# Designing a minibinder against an ArnR1-like winged helix-turn-helix protein

The starting design is a helical minibinder of 66 residues. Its target is an ArnR1-like winged helix-turn-helix domain-containing protein from a Candidatus Bathyarchaeota archaeon.

Target sequence: MGSYRSRLDIIADVLKAAKNGAKKTWIMYKSNLSYELLNKYLGEIISAELIVFKDEAQKFFITRKGLKFLEIYNEYSRRNRRLEEQVKALEHKKRILEDSFLNKNLTDASNRIKNKMAMTEK

Starting binder sequence: SRRLLDFFKDIFDDIEDDLEQARNPANRAEAERLLREAKDRLRSGTLNYEEGDRIFRRIMRIIERR

Computed backbone of the complex, before any changes:
């Protein structure tokens, strides 16, 4: 399993890095973004008013709207992870049924049919 | 490229300002040495993006360390 992040995961990571105020370098480091991706996401997040740059501190700060985004994101993320786990569990059970009963049983059934035919062809 | 050099110049200047935030004097000294080397390579044009990014993350990791 790679460490894939969705767009929402990346936005959340940026907001978390800026929660108590952060320079662009800290955000880049904590969110694990390349320079180009950081600029892209930071532009989107500023446009959505989830983060603001405060000249007096020379830092990015999360807004109240950004905090609300994180609240909803946390719920979404927990539920999505649970769903993904359930999907994996179902795929595992499906694979067990296919591999242990149908693929082997089809082979066994084929052998039993062959054996029965050999016995009746006397 | 010029944009890449400007980017790393800005990054390394930001880090230089943050060096006093490192709580461990040995970590601060290690980060200062790496920063000086990176700035020298940036100035001499011997730093590519991948190298700059690696050095940046290494310095930030040292600064974050106790």
């Amino acid at each position: 399993m790679g460490s894939y992040r969705s767009r929402l995961d990346i936005i959340a990571d940026v907001l978390k890095a800026a929660k108590n105020g952060a320079k662009k370098t800290w955000i880049m480091y904590k969110s694990n973004l390349s320079y180009e991706l950081l600029n892209k996401y930071l532009g989107e997040i500023i446009s959505a008013e989830l983060i603001v740059f405060k000249d007096e501190a020379q830092k990015f700060f999360i807004t109240r709207k950004g905090l609300k985004f994180l609240e909803i994101y946390n719920e979404y993320s927990r539920r999505n992870r649970r769903l993904e786990e359930q999907v994996k569990a179902l795929e595992h059970k499906k694979r067990i049924l296919e591999d242990s009963f149908l693929n082997k049983n089809l082979t066994d059934a084929s052998n039993r049919i062959k054996n029965k035919m050999a016995m009746t062809e006397k | 490229s010029r944009r890449l050099l400007d980017f790393f110049k800005d990054i390394f200047d930001d880090i230089e300002d943050d060096l006093e935030q490192a709580r461990n004097p040995a970590n601060r000294a290690e980060a200062e040495r790496l920063l000086r080397e990176a700035k020298d390579r940036l100035r001499s044009g011997t730093l590519n993006y991948e190298e700059g990014d690696r050095i940046f993350r290494r310095i930030m990791r040292i600064i974050e360390r106790r």

All structures and binding effects here are computed, and none is measured.

On the binder's first helix, Phe7, Ile11 and Asp14 lie across the target's Tyr35, Met28 and Thr25, while Asp18 forms a salt bridge with its Lys23. On the third helix, Phe56, Met60 and Glu64 cover the target's Thr25, Trp26, Met28 and Tyr29. Glu64 also hydrogen-bonds to Tyr29 and pairs with the target's Lys30. The binder's Tyr49 and Arg57 hydrogen-bond to the target backbone at Tyr35 and Leu33, respectively.

## Round 1

How does predicted affinity change with F56K?

It falls sharply. The binder's Phe56, on the third helix, rests against the target's Thr25, Met28 and Tyr29. With lysine there, no reliable binding arrangement emerges. A charged, flexible chain is probably a poor replacement for a ring on this largely nonpolar patch.

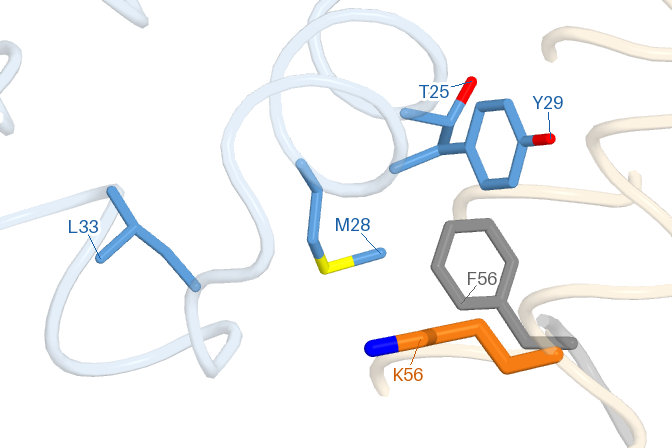
F56K beside the target's Thr25, Met28, Tyr29 and Leu33, with the old side chain gray, the new one orange and target residues blue. Each close-up shows one of several predicted models, with close polar atoms joined by dashes; the text counts only contacts that most of the models share.

## Round 2

Are D14H and D18F together expected to enhance or reduce affinity?

They are expected to reduce it. On the binder's first helix, His14 keeps the aspartate's contact with the target's Thr25 and adds Lys23. Phe18 leans on the target's Lys23 and Trp26 but gives up the salt bridge. Removing two negative charges beside a lysine may cost more than the packing returns, though neither substitution is tested alone.

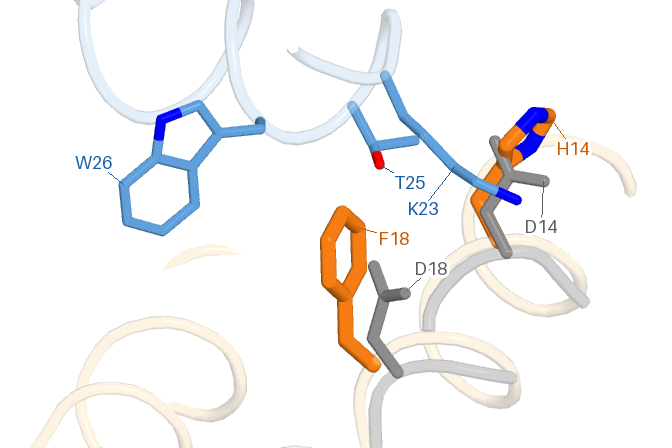
D14H and D18F with the target's Lys23, Thr25 and Trp26.

## Round 3

Do I11E and D18R undermine what the starting design does well?

Yes, predicted binding is far weaker, and the binder has no dependable placement. Glutamate puts a charge where the binder's Ile11 meets the target's Thr25 and Met28. Arginine puts a positive charge where Asp18 pairs with the target's Lys23. Either could be responsible.

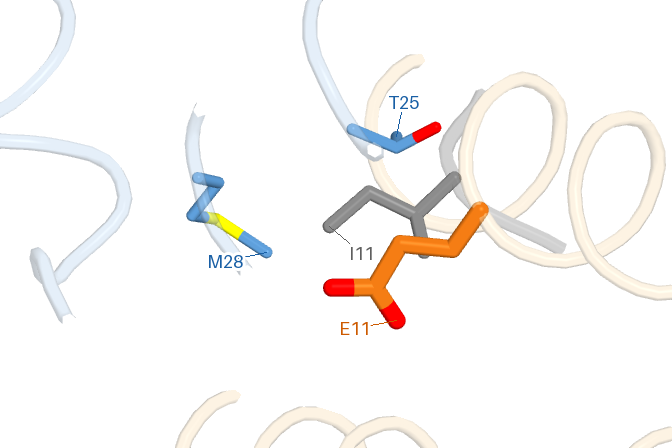
I11E with the target's Thr25 and Met28.

## Round 4

True or false: is the M60I variant predicted to bind less tightly than the starting design?

True, and by a wide margin. The binder's Met60 lies against the target's Trp26 and Tyr29, whereas the isoleucine variant finds no convincing fit. Both residues are hydrophobic, so shape probably matters: methionine can bend along aromatic rings, while isoleucine is shorter and branches near the backbone.

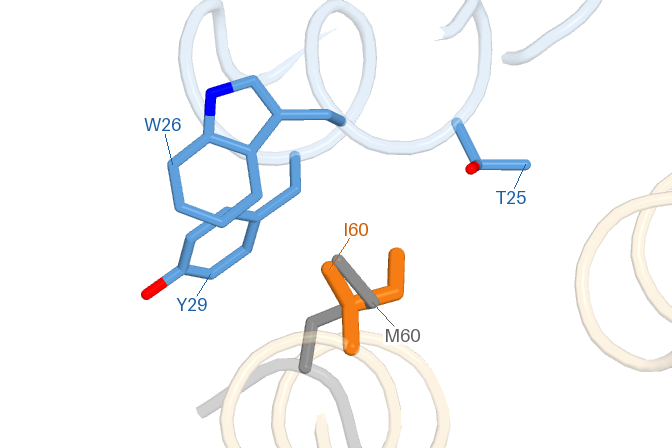
M60I with the target's Thr25, Trp26 and Tyr29.

## Round 5

What happens to predicted affinity with F7E and E64D?

It rises, making this the best design so far. The binder's Glu7 keeps the phenylalanine's contact with the target's Tyr35 but loses Met28. Asp64 still sits against the target's Trp26 and Tyr29, though this structure lacks the glutamate's hydrogen bond to Tyr29 and salt bridge to Lys30.

Those losses do not explain the gain, which may come from a shift of the first helix. The binder's Ile11 now reaches Tyr35, and Asp14 gains a salt bridge and a backbone hydrogen bond with the target's Lys23. The two substitutions are carried forward together, and neither can be credited alone.

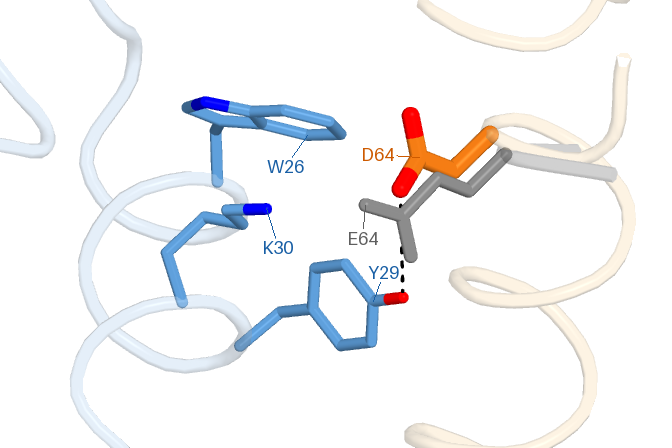
E64D with the target's Trp26, Tyr29 and Lys30.

## Round 6

Should D10N enhance or reduce predicted affinity?

It is expected to do neither. The binder's Asp10, on the first helix, only grazes the target's Tyr35, and asparagine makes no lasting contact. The charge here appears to contribute little, and aspartate stays.

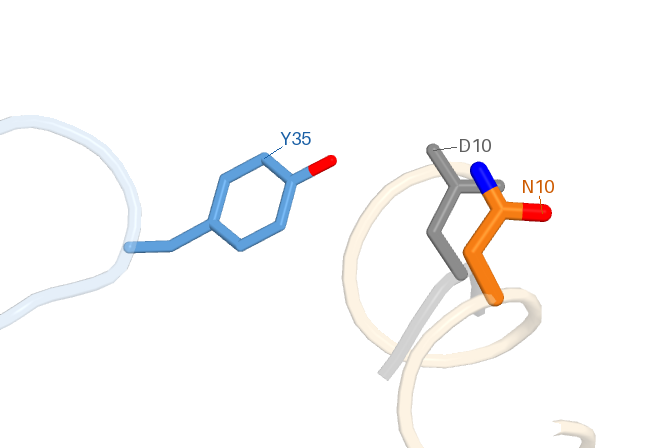
D10N with the target's Tyr35.

## Round 7

Does D14E undercut the predicted binding of the best design so far?

No, it keeps pace. Like Asp14, the binder's Glu14 touches and hydrogen-bonds to the target's Thr25. It trades the salt bridge and backbone hydrogen bond with Lys23 for packing on that lysine and hydrogen bonds to the target backbone at Lys24 and Thr25. The exchange seems about even, and Asp14 is retained.

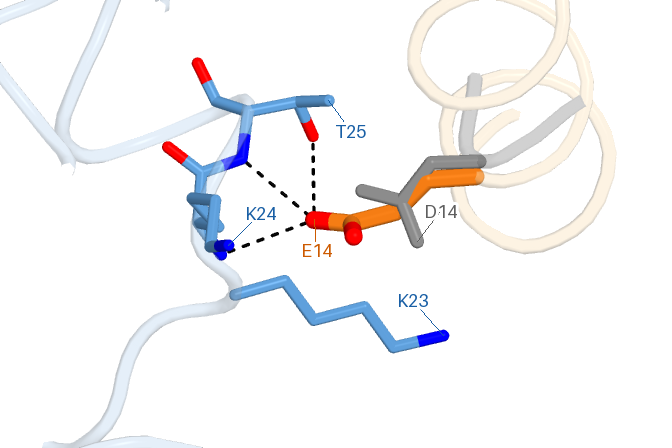
D14E with the target's Lys23, Lys24 and Thr25.

## Round 8

True or false: is the Y49H variant modelled to bind less tightly than the best design so far?

False; predicted binding is roughly equal. By now the binder's Tyr49, on the third helix, merely brushes the target's Ser34 and Tyr35. Histidine has no persistent contact, but there is apparently little to lose. Tyrosine remains.

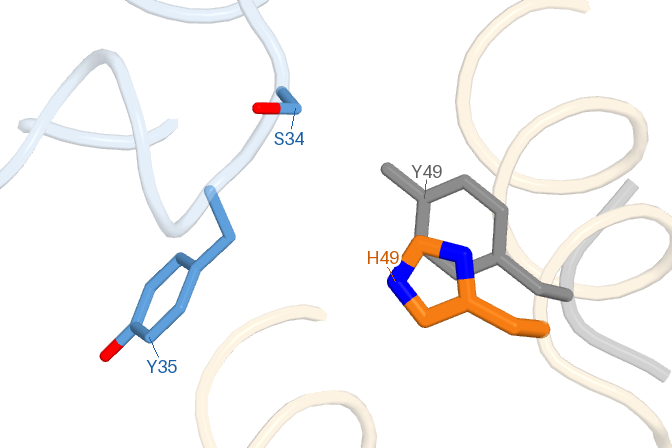
Y49H with the target's Ser34 and Tyr35.

## Round 9

How does predicted affinity respond to D10Y?

It rises, and this becomes the best design so far. Where the binder's Asp10 hardly reaches the target's Tyr35, Tyr10 packs against it. The binder's Ile11 also gains contact with the target's Thr25, while Asp18 loses some packing on Lys23. A large ring plausibly covers surface that aspartate and asparagine are too short to use.

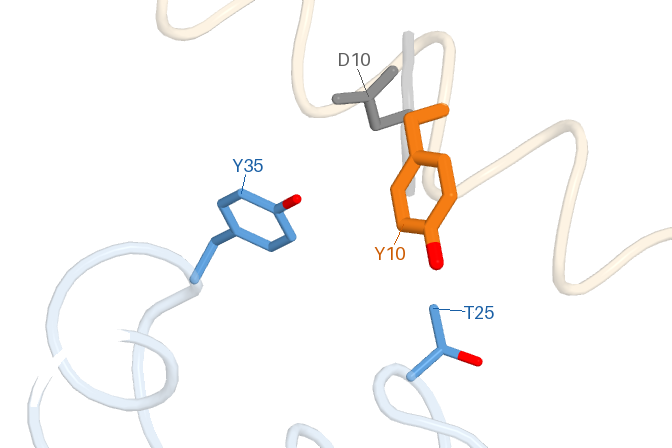
D10Y with the target's Thr25 and Tyr35.

## Round 10

Is M60Y expected to enhance or reduce affinity?

It is expected to reduce it. The binder's Tyr60 keeps methionine's contacts with the target's Trp26 and Tyr29 and adds packing and a hydrogen bond with Thr25. However, the binder's Ile15 and Phe56 lose touch with Thr25, and Asp64 loses a hydrogen bond to Tyr29 that the best design so far has. The rigid ring seems to displace its neighbours, so Met60 stays.

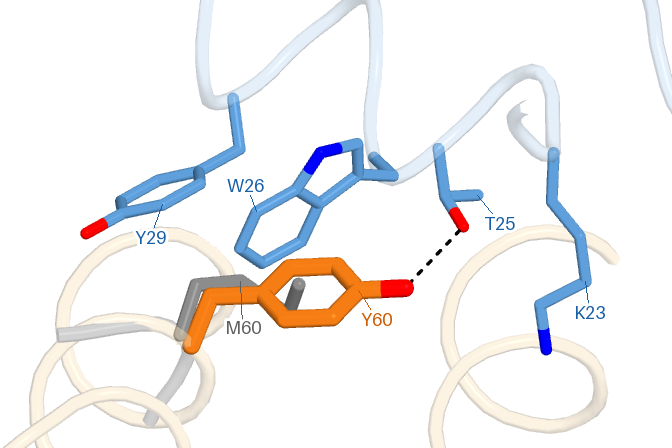
M60Y with the target's Lys23, Thr25, Trp26 and Tyr29.

## Round 11

Does Y10G undermine what the best design so far does well?

Yes, predicted binding weakens. Glycine has no side chain to replace Tyr10 against the target's Tyr35, and the binder's Ile15 also leaves the target's Thr25. This supports a role for the ring, although glycine may also loosen the helix.

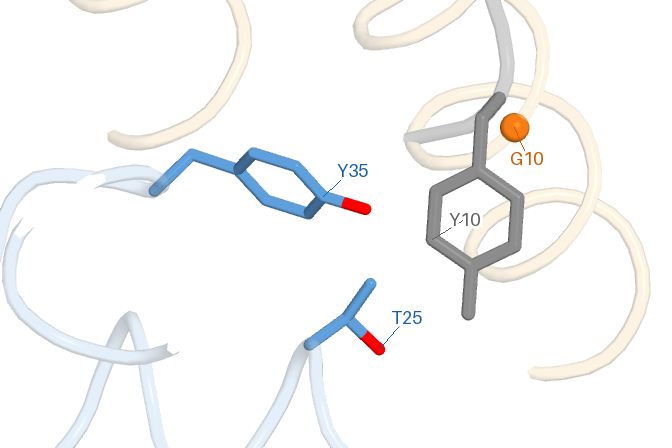
Y10G with the target's Thr25 and Tyr35.

## Round 12

True or false: is a variant with E50R and M60Y predicted to bind less tightly than the best design so far?

True. Position 50, on the binder's third helix, makes no sustained target contact as glutamate or arginine. Tyr60 again engages the target's Thr25, with the same losses at the binder's Ile15, Phe56 and Asp64. The result resembles M60Y alone, so that substitution is the likely cause.

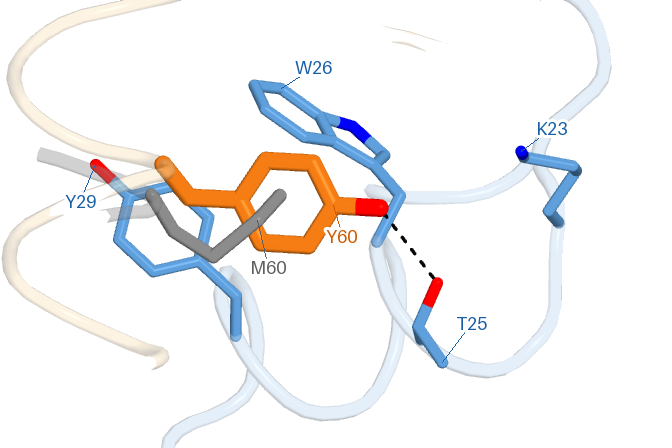
M60Y with the target's Lys23, Thr25, Trp26 and Tyr29.

## Round 13

What do L5A and M60Y do to predicted affinity?

They lower it. Neither leucine nor alanine at position 5 of the binder's first helix holds a contact with the target. Tyr60 repeats its gains and its neighbours' losses, and trimming position 5 shows no sign of compensating.

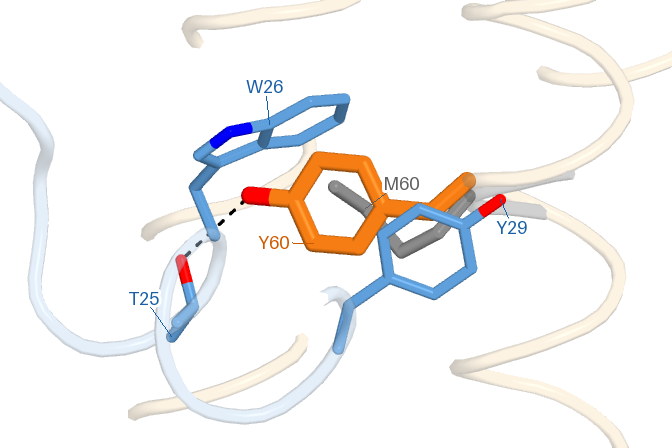
M60Y with the target's Thr25, Trp26 and Tyr29.

## Round 14

Are D18T and M60Y expected to enhance or reduce affinity?

The pair is expected to reduce it. The binder's Thr18 gives up the salt bridge to the target's Lys23 and only skims Trp26, while Tyr60 sits as before. The binder also loses Ile11's contact with Tyr35, Ile15's with Thr25 and Asp14's backbone hydrogen bond with Lys23. Since M60Y is unfavorable alone, the cost of D18T is uncertain.

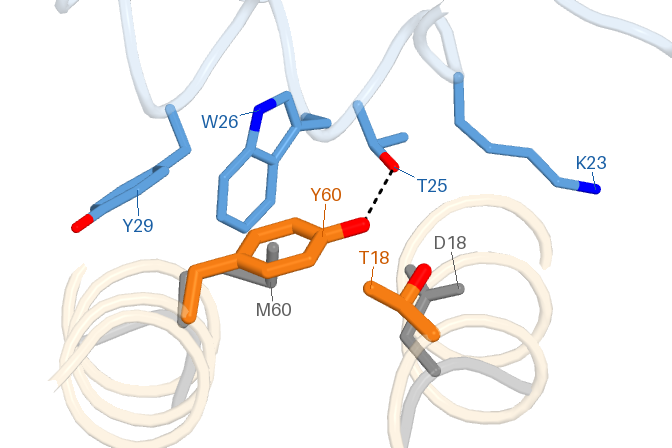
D18T and M60Y with the target's Lys23, Thr25, Trp26 and Tyr29.

## Round 15

Do E16P and M60Y undercut the best design so far?

Yes, predicted affinity drops. The binder's position 16 has no stable target contact before or after, but proline can distort a helix, and nearby contacts shift. The salt bridge with the target's Lys23 passes from the binder's Asp18 to Asp17, Asp18 meets Trp26, and Asp14 loses its backbone hydrogen bond. Tyr60 again touches the target's Thr25 as Ile15 leaves it, so proline's own effect is unclear.

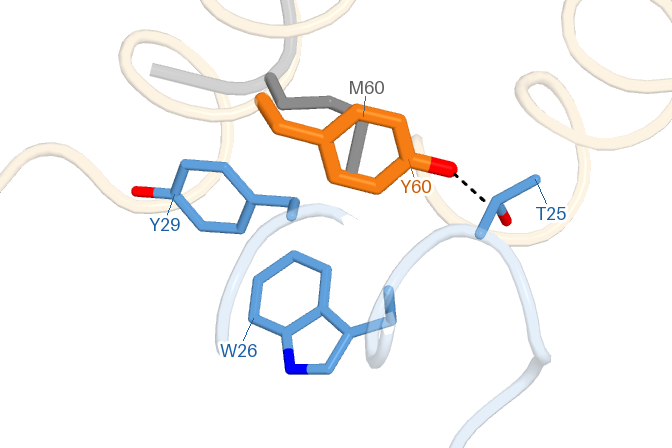
M60Y with the target's Thr25, Trp26 and Tyr29.

## Round 16

True or false: is a variant with D14Q and D64Q computed to bind less tightly than the best design so far?

True. The binder's Gln14 keeps the backbone hydrogen bond with the target's Lys23 and packing on Thr25, but loses the salt bridge and the hydrogen bond to Thr25. Gln64 touches the target's Trp26 but lets go of Tyr29.

Elsewhere, the binder's Asp18 and Met60 take over from Ile11 and Ile15 at Thr25, and Arg57 replaces Arg61 at Tyr29. Short or acidic side chains may anchor these sites better, though the two substitutions cannot be separated.

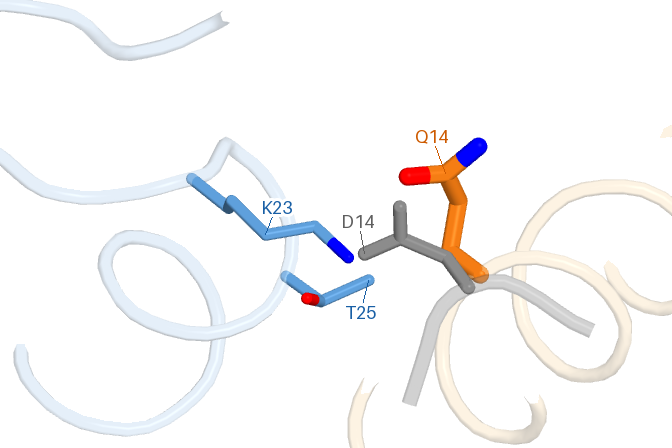
D14Q with the target's Lys23 and Thr25.

## Round 17

How does predicted affinity change with Y10W and R61L?

It holds steady. The binder's Trp10 keeps the contact with the target's Tyr35 and extends to Lys24 and Thr25, while Asp18 and Ile63 gain contacts with the target's Trp26. On the third helix, Leu61 scarcely reaches the target's Tyr29, which Arg61 lies against. Gains and losses may cancel, and neither substitution is kept.

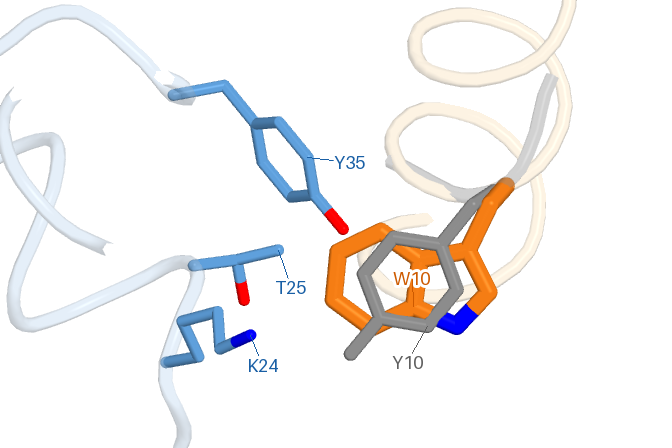
Y10W with the target's Lys24, Thr25 and Tyr35.

## What does this target want from a binder?

The best design overall comes from round 9. It carries F7E, D10Y and E64D and is predicted to bind far better than the start, with a confidently modelled interface.

Final binder sequence: SRRLLDEFKYIFDDIEDDLEQARNPANRAEAERLLREAKDRLRSGTLNYEEGDRIFRRIMRIIDRR

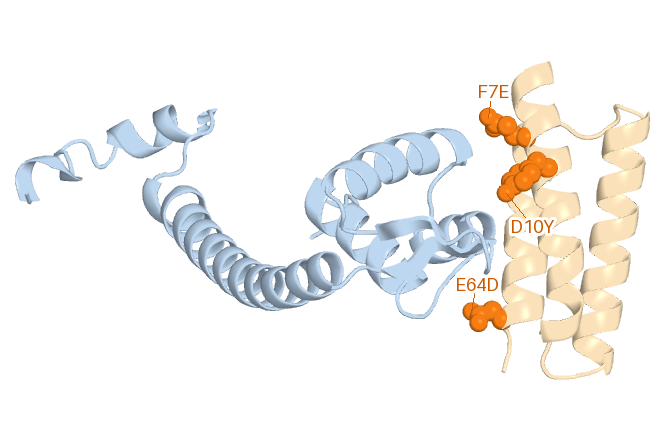
The final complex, with the target pale blue, the binder pale orange and side chains that differ from the start shown as orange spheres.

The predictions favor a nonpolar centre, with the binder's Phe56, Ile11 and Ile15 gathered around the target's Thr25 and the first two also covering Met28. At binder position 60, they favor flexible methionine against the target's Trp26 and Tyr29. At position 10, they favor an aromatic ring against the target's Tyr35, which Glu7 also touches.

Around that centre, they favor acidic residues: aspartate or glutamate at binder position 14, Asp18 near the target's Lys23, and Asp64 against its Trp26 and Tyr29. The binder's Arg57 hydrogen-bonds to the target's Asn32 and Leu33 backbone, and Arg61 rests on Tyr29, though neither arginine is tested alone.

The predictions argue against lysine at binder position 56, isoleucine or tyrosine at 60, and glycine at 10. Evidence against a charge at 11, or against removing the acids at 14, 18 and 64, comes only from paired substitutions. Extra contacts from one side chain are not enough, as Tyr60 suggests, when its neighbours lose theirs.